# Self-Study: Dressing a Two-Helix Binder for an Acidic, Partly Greasy Site

The target is a DNA-binding protein from an Oscillospiraceae bacterium, and the binder is a 66-residue minibinder. The site poses a mixed problem. Many of its side chains are acidic and invite positive partners, but among them lie aromatic and small apolar residues, and a few arginines that could repel a positive binder. Which binder positions should carry charge, and which should carry grease?

Structures and verdicts alike are computed: each call on binding is a prediction from a modelled interface, not a measurement.

Target sequence: MAVNPDITILLDLYGEMLTEKERDTLEYYYNDDLSLKEIADNESAARRFRRDMGYASDSPSERDTITRQGVRDTIKRAEKKLMDYDSKLQLVEKYSRLSQKLDSLEQCVASIDEFNRRHGCYREISDNITLIGLIVEELREDI

Starting binder sequence: MRRRERRRALRREFFRRLRILRRLDPDGQIAAAFLFRFRSGSRNPSEESIRRLLEELEEYVREFRR

Backbone model:
Amino acid sequence: MAVNPDITILLDLYGEMLTEKERDTLEYYYNDDLSLKEIADNESAARRFRRDMGYASDSPSERDTITRQGVRDTIKRAEKKLMDYDSKLQLVEKYSRLSQKLDSLEQCVASIDEFNRRHGCYREISDNITLIGLIVEELREDI
Amino acid sequence: MRRRERRRALRREFFRRLRILRRLDPDGQIAAAFLFRFRSGSRNPSEESIRRLLEELEEYVREFRR
């Protein structure tokens, strides 16, 4: 964890560049809080149910078993892909810097608001503080 | 980002309730059916689709406990 970027953020940024299996497995593990065993068991159970419902294009029952090691291998491969994508594009750092600048802007606006409240409560200043707050909120949504 | 966060919360709730169902019904056929339906949606199932599935799952768990 301490040396790895937040996989949830990487998945949000780059998840569509992964295979469906890779993306789903990472989402189960990091976002849905499933254990490796739960992921393997859920996938195996879903494959058995699909077969029993008549979707016979899939493997025989003994091939429907997904192992913990297979899940772990998929996670490791997908993590490396996400980290490689960000090493080239550096969007995590870019959005982190933008977020920090928005935090600083909010602090400045809060200071101006406090001063205005102590020294006259001028409506023009209050109105612009409100407008700036709305602009900052819009910017946070865009990131 | 708020839409993604709501979707994640709904997914966690779905799996939490699925675990409850599995404890109540160790056979696992009903839980497998819900999981199959959960996975049958688009790659990014809508918030509404997940809510609907959650409502059905909760109703089933309630009826099972009776």

The starting binder is the first template. A variant that outperforms it becomes the new template; otherwise the template stays.

## The first turns of helix 1

Q: Binder Arg4, early in helix 1, hydrogen-bonds to the backbone of target Asp12 and packs against that residue. What does the mutation Arg4 to Phe do?

A: It is predicted to be neutral, and the template stays. Phe4 still packs on Asp12 but lacks the hydrogen bond. Nearby, binder Arg12 now packs on target Asn31, which may offset the loss.

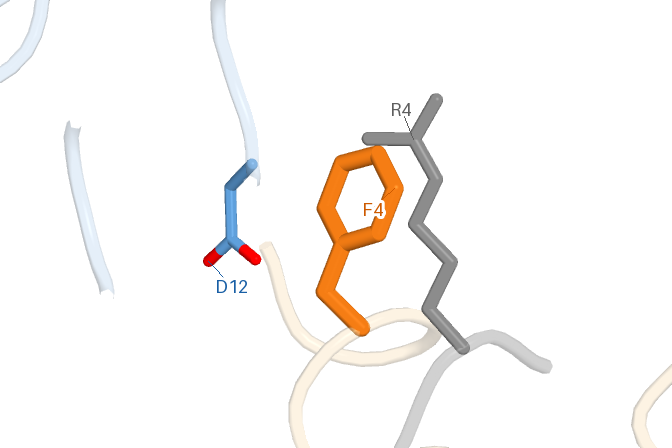
Arg4 to Phe beside target Asp12, with the old side chain gray, the new one orange and the target blue. In every panel, a dashed line is a polar contact in that particular model; the description keeps to bonds found in a majority of the models.

## Facing Asn42 and Glu43

Q: Arg22, late in helix 1, hydrogen-bonds to target Asn42. Arg39, in helix 2, forms a salt bridge with target Glu43 and packs on target Ala46. What if Arg22 becomes Asn and Arg39 becomes His together?

A: The variant underperforms in silico and is not kept. The model settles on no clear placement for either new side chain. Both are shorter than arginine, and histidine is a weaker positive partner for Glu43, but the pair cannot be separated here.

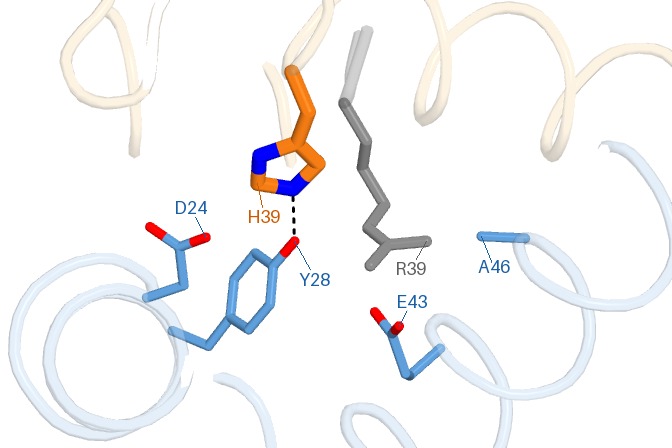
Arg39 to His, with target Asp24, Tyr28, Glu43 and Ala46.

Q: The template still has Arg39, paired with target Glu43 and packed on Ala46. What does Arg39 to Leu do alone?

A: This single mutation is predicted to be deleterious, and the template is unchanged. The new pose is uncertain, so no replacement contacts can be read. A likely reason is that leucine, being uncharged, cannot form a salt bridge with Glu43.

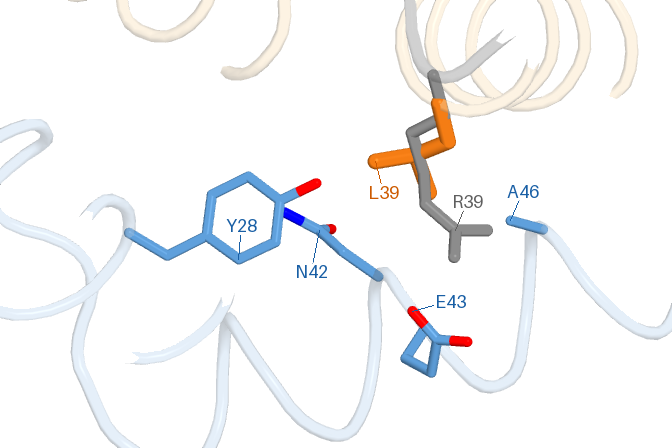
Arg39 to Leu, laid onto the earlier design's pose, with target Tyr28, Asn42, Glu43 and Ala46.

Q: Arg22 hydrogen-bonds to target Asn42. Does Arg22 to Lys change the outlook?

A: It is predicted to be neutral, so the template keeps Arg22. Lys22 makes the same hydrogen bond, which plausibly explains the even result. Elsewhere, binder Arg43 gains a salt bridge with target Glu20.

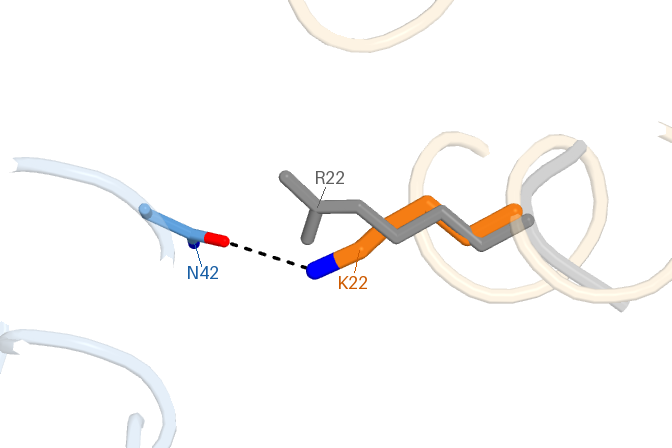
Arg22 to Lys, with target Asn42.

## The loop after helix 2

Q: Ser42, in the loop, has no lasting contact with the target. What happens with Ser42 to Gly?

A: A predicted gain, and Gly42 joins the template. Glycine itself only grazes target Glu20, while binder Arg39 adds a hydrogen bond to target Tyr28. That bond may contribute, but the contacts do not fully explain the gain.

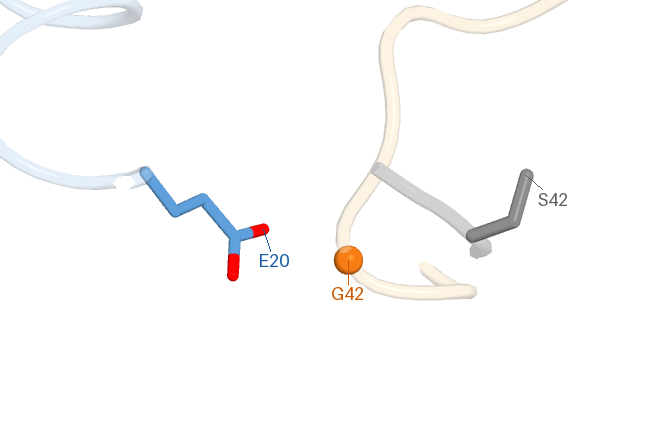
Ser42 to Gly, with target Glu20.

Q: Ala33, in helix 2, packs on target Phe49, while Arg43, in the loop, makes only a slight contact with target Glu20. What do Ala33 to Met and Arg43 to Trp do together?

A: The variant outperforms the template, and both mutations are carried forward. Met33 still packs on Phe49, and Trp43 now packs on target Arg23. Arg8 gains a salt bridge with target Glu27, though Arg39 loses its hydrogen bond to Tyr28. Larger apolar surface may help, but neither mutation can claim the gain alone.

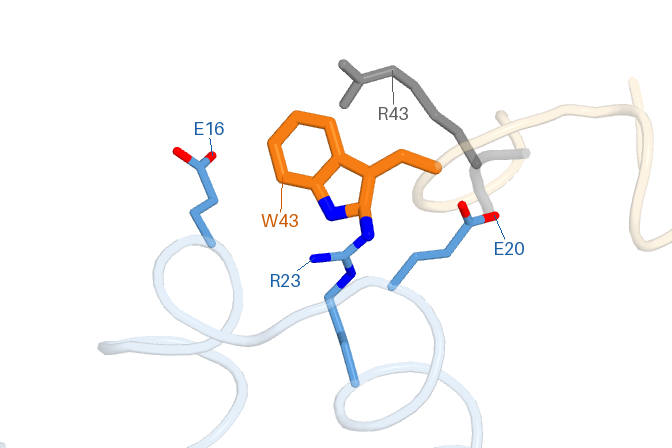
Arg43 to Trp, with target Glu16, Glu20 and Arg23.

## The Phe49 patch and its charged surroundings

Q: Phe36, in helix 2, packs on target Phe49, Arg50 and Tyr55. Is Phe36 to Tyr an improvement?

A: No: it underperforms in silico, and Phe36 stays. Tyr36 keeps all three contacts, so its own position does not explain the drop. Binder Arg8, however, loses its salt bridge with target Glu27, which may contribute.

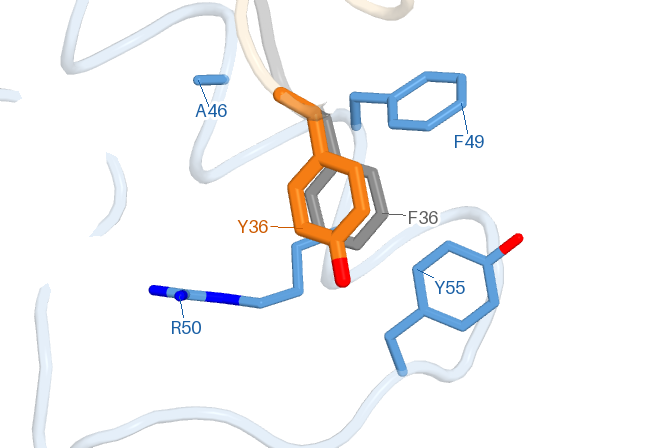
Phe36 to Tyr, with target Ala46, Phe49, Arg50 and Tyr55.

Q: Arg11 packs on and forms a salt bridge with target Asp32, Arg19 forms one with target Glu38, and Met33 packs on target Phe49. What if these become Tyr11, Ala19 and Arg33?

A: A large predicted loss; none is kept. No reliable pose emerges for the new side chains. Two positive partners of acidic residues vanish at once, a plausible cost, though the three effects remain tangled.

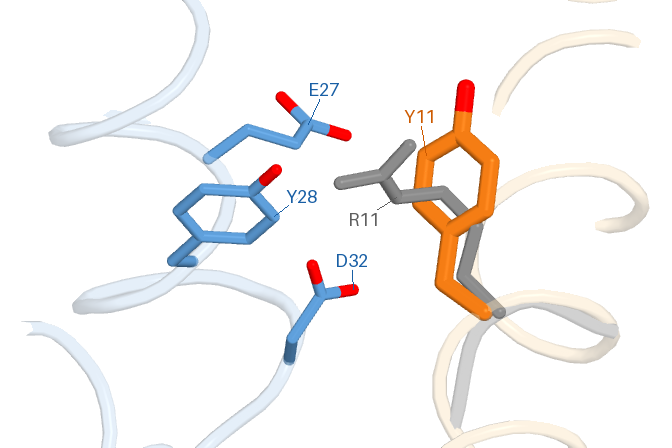
Arg11 to Tyr, laid onto the earlier design's pose, with target Glu27, Tyr28 and Asp32.

Q: Arg4 now packs on target Asp12 and forms a salt bridge with it. What does Arg4 to Trp do?

A: The effect is predicted to be neutral, and Arg4 remains. Trp4 merely grazes Asp12. Binder Arg8 also pairs with Asp12, so the charge at position 4 may be partly redundant.

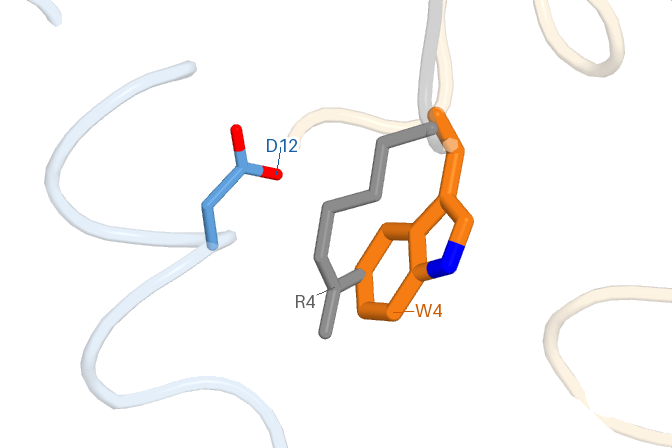
Arg4 to Trp, with target Asp12.

Q: Arg19 forms a salt bridge with target Glu38, Leu35 packs on target Asn42, and Arg39 packs on and pairs with target Glu43. What follows from Arg19 to Lys, Leu35 to Val and Arg39 to His?

A: The variant is expected to hurt binding badly, and it is dropped. The model gives no dependable placement for the three replacements. Weakened charge pairing at position 39 is one candidate cause, but the other mutations may share the blame.

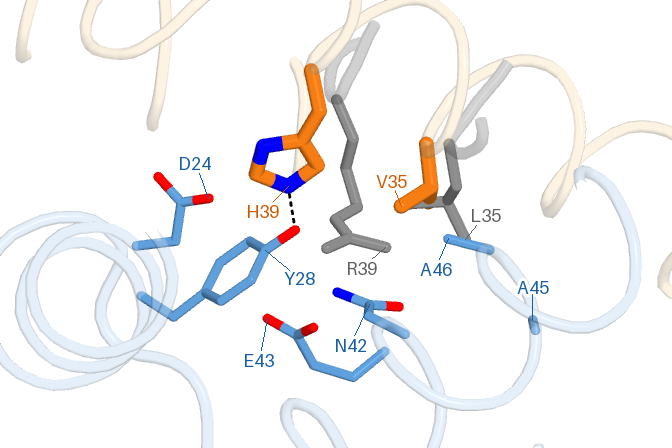
Arg39 to His and Leu35 to Val, with target Asp24, Tyr28, Asn42, Glu43, Ala45 and Ala46.

Q: Arg22 hydrogen-bonds to target Asn42, and Leu35 packs on that same residue. What do Arg22 to Lys and Leu35 to Ala do together?

A: They are predicted to be beneficial, and both enter the template. Lys22 keeps its hydrogen bond, while Ala35 touches Asn42 and Ala46 only lightly. Phe36 gains packing on target Ala46, and Phe38 on target Tyr28. The smaller alanine may leave room for these neighbors. Lysine alone was neutral on an earlier template, which hints at Ala35 without proving it.

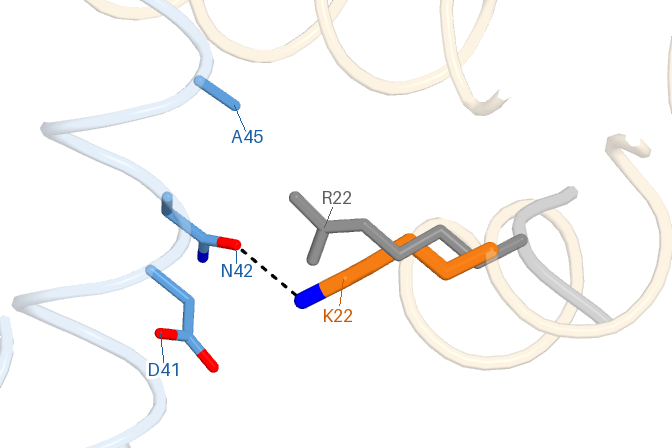
Arg22 to Lys, with target Asp41, Asn42 and Ala45.

## Across both helices

Q: Arg8 forms salt bridges with target Asp12 and Glu27 and packs on Asn31. Arg12 hydrogen-bonds to the backbone of Asn31 and packs on target Asp32. What if they become Glu8 and Thr12?

A: The variant underperforms in silico by a wide margin and is rejected. Neither new side chain has a trustworthy pose. A negative Glu8 would be expected to repel Asp12 and Glu27, though Thr12 may add to the loss.

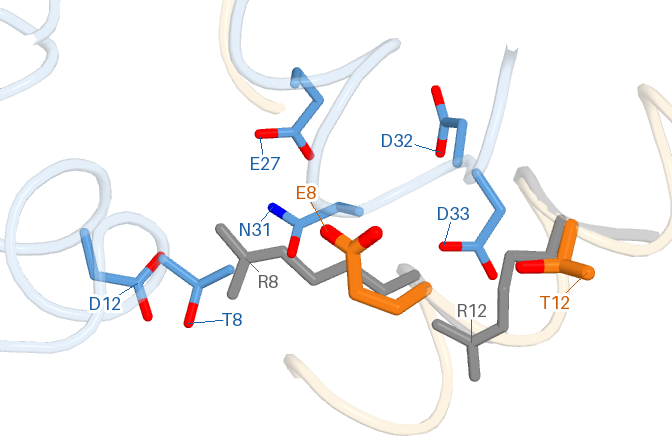
Arg8 to Glu and Arg12 to Thr, with target Thr8, Asp12, Glu27, Asn31, Asp32 and Asp33.

Q: Lys22 hydrogen-bonds to target Asn42, and Phe36 packs on target Ala46, Phe49, Arg50 and Tyr55. What do Lys22 to Tyr and Phe36 to Ile do?

A: Together they are predicted to be strongly deleterious, and the template stands. Their poses are unresolved. Isoleucine is apolar but not aromatic, so it may fill the Phe49 patch less well; the share due to Tyr22 is unknown.

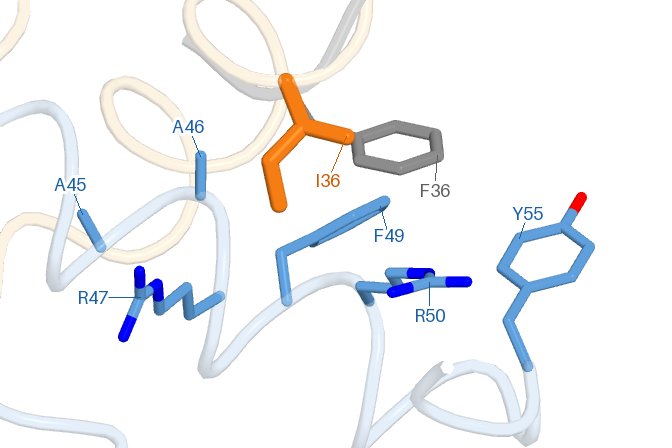
Phe36 to Ile, laid onto the earlier design's pose, with target Ala45, Ala46, Arg47, Phe49, Arg50 and Tyr55.

Q: Arg8 pairs with target Asp12 and Glu27 and packs on Asn31, while Phe15 packs on target Tyr28, Asp32 and Leu34. How do Arg8 to Gln and Phe15 to Asn fare?

A: A severe predicted loss, and neither is adopted. Gln8 keeps only the packing on Asn31, and Asn15 only that on Leu34. Losing a charge and an aromatic ring probably outweighs the new packing of Ala35 on target Asn42.

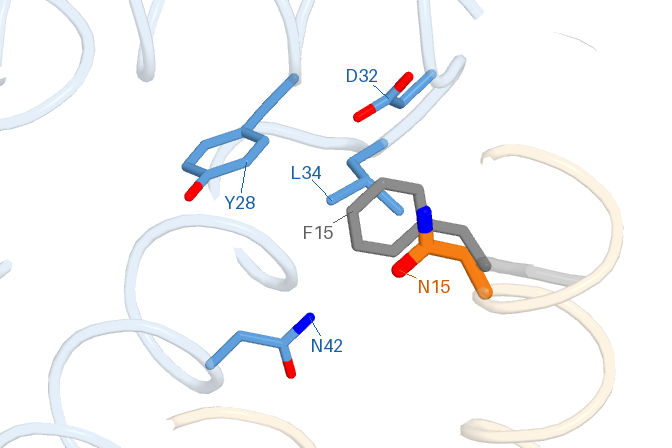
Phe15 to Asn, with target Tyr28, Asp32, Leu34 and Asn42.

Q: Arg2 forms a salt bridge with target Glu137, and Ala32 packs on target Ala45 and Phe49. What do Arg2 to Lys and Ala32 to Ile do?

A: The pair is expected to hurt greatly and is discarded. The new side chains have no settled pose. Lysine preserves the charge, so the bulk of Ile32 may be the larger problem, though this is not isolated.

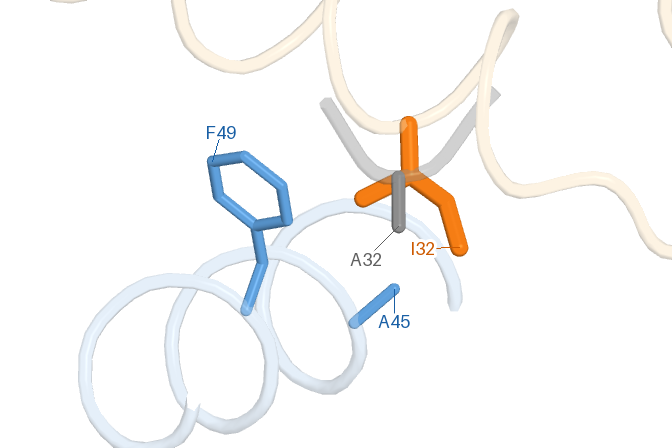
Ala32 to Ile, with target Ala45 and Phe49.

Q: Arg2 pairs with target Glu137, Met33 packs on target Phe49, and Phe36 packs on target Ala46, Phe49, Arg50 and Tyr55. What if they become Ser2, Glu33 and Tyr36?

A: The variant is predicted to be deleterious, and the template is kept. Ser2 finds no stable partner, whereas Glu33 and Tyr36 retain the old packing. Arg8 swaps its salt bridges with Asp12 and Glu27 for a hydrogen bond to Asn31, and Ala32 leaves Phe49. The lost charge pairs may matter most.

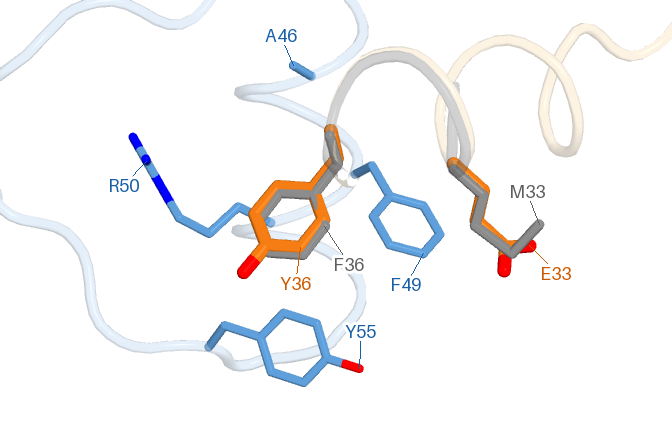
Phe36 to Tyr and Met33 to Glu, with target Ala46, Phe49, Arg50 and Tyr55.

Q: Arg4 packs on and pairs with target Asp12, Phe36 packs on target Ala46, Phe49, Arg50 and Tyr55, and Pro45, in the loop, has no lasting contact. What do Arg4 to Ile, Phe36 to Tyr and Pro45 to Leu do together?

A: The variant outperforms the template, and all three mutations are carried forward. Ile4 hardly meets Asp12, Tyr36 keeps its four contacts, and Leu45 makes none. Binder Gln29 now packs on Phe49, which may help, although Arg8 and Arg39 now sit near target Arg23 and Arg47. The contacts do not say which mutation matters.

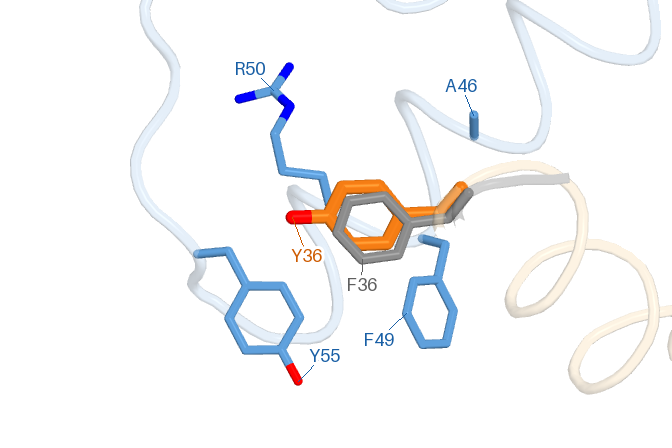
Phe36 to Tyr, with target Ala46, Phe49, Arg50 and Tyr55.

Q: Arg8 pairs with target Asp12 and Glu27, packs on Asn31 and lies near target Arg23. Arg19 hydrogen-bonds to the backbone of target Asp33 and pairs with Glu38. What do Arg8 to Gly and Arg19 to Tyr do?

A: They bring a large predicted loss, and the template is retained. No firm pose exists for either replacement. Both remove a positive charge that faces acidic residues, the likeliest shared cause.

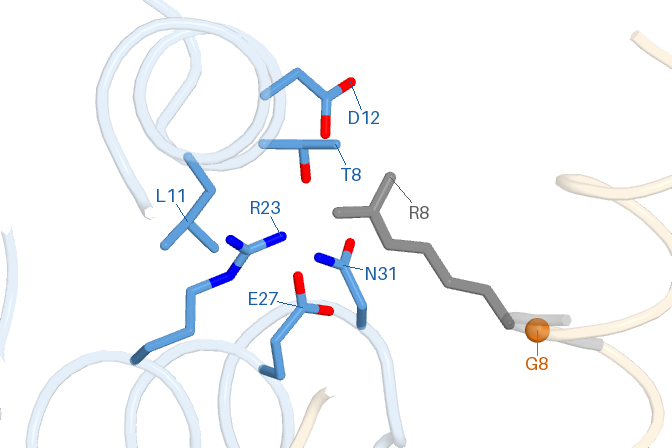
Arg8 to Gly, laid onto the earlier design's pose, with target Thr8, Leu11, Asp12, Arg23, Glu27 and Asn31.

Q: Phe15 packs on target Tyr28, Asp32 and Leu34, and Phe38 packs on Tyr28. What do Phe15 to Tyr and Phe38 to Glu do?

A: The variant underperforms in silico and is not kept. Tyr15 holds every old contact, and Glu38 even adds a hydrogen bond to Tyr28. Gln29, however, no longer packs on Phe49, which may contribute; the local contacts do not explain the drop.

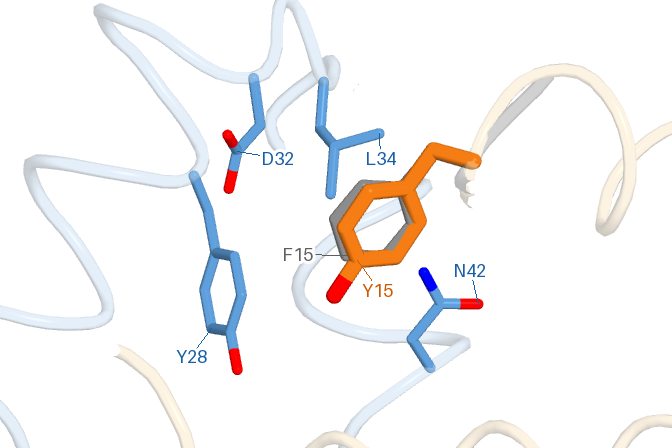
Phe15 to Tyr, with target Tyr28, Asp32, Leu34 and Asn42.

## The best design

The best design is the template that gained Ile4, Tyr36 and Leu45. It also carries Lys22, Met33, Ala35, Gly42 and Trp43, and is predicted to be far better than the start. In its model, Trp43 packs on target Arg23 and Glu27, and its backbone hydrogen-bonds to Asp24.

Final binder sequence: MRRIERRRALRREFFRRLRILKRLDPDGQIAAMFAYRFRSGGWNLSEESIRRLLEELEEYVREFRR

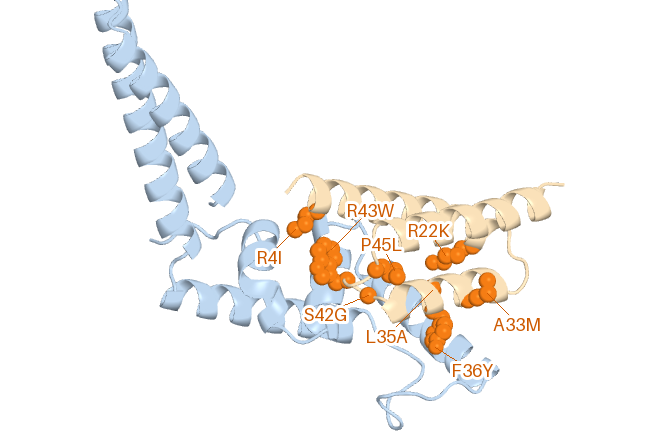
The whole final complex, target pale blue and binder pale orange, with side chains that differ from the start as orange spheres.

## What this target wants from a binder

The predictions favor arginine at binder positions 8, 11, 12, 19 and 39, facing the target's acidic residues and the backbone around Asn31 and Asp33. Only position 39 has a single-mutation test, Arg39 to Leu; the others were changed in combinations. Position 22 needs a side chain that can reach Asn42, and lysine or arginine serves.

Against Phe49 and its neighbors, the predictions favor apolar or aromatic side chains: small alanine at 32, methionine at 33 and an aromatic ring at 36. Tyrosine at 36 is context-dependent, losing alone yet appearing in a winning combination. Phe15 and Phe38 suit the Tyr28 side, though their replacements were never tested singly. Small Ala35 and the loop's Gly42 and Trp43 also belong to predicted gains, with only Gly42 isolated.

Position 4 tolerates change. What to avoid, on these predictions, is removing the arginines that face acids, placing negative charge at position 8, and adding bulk at 32 without testing it alone.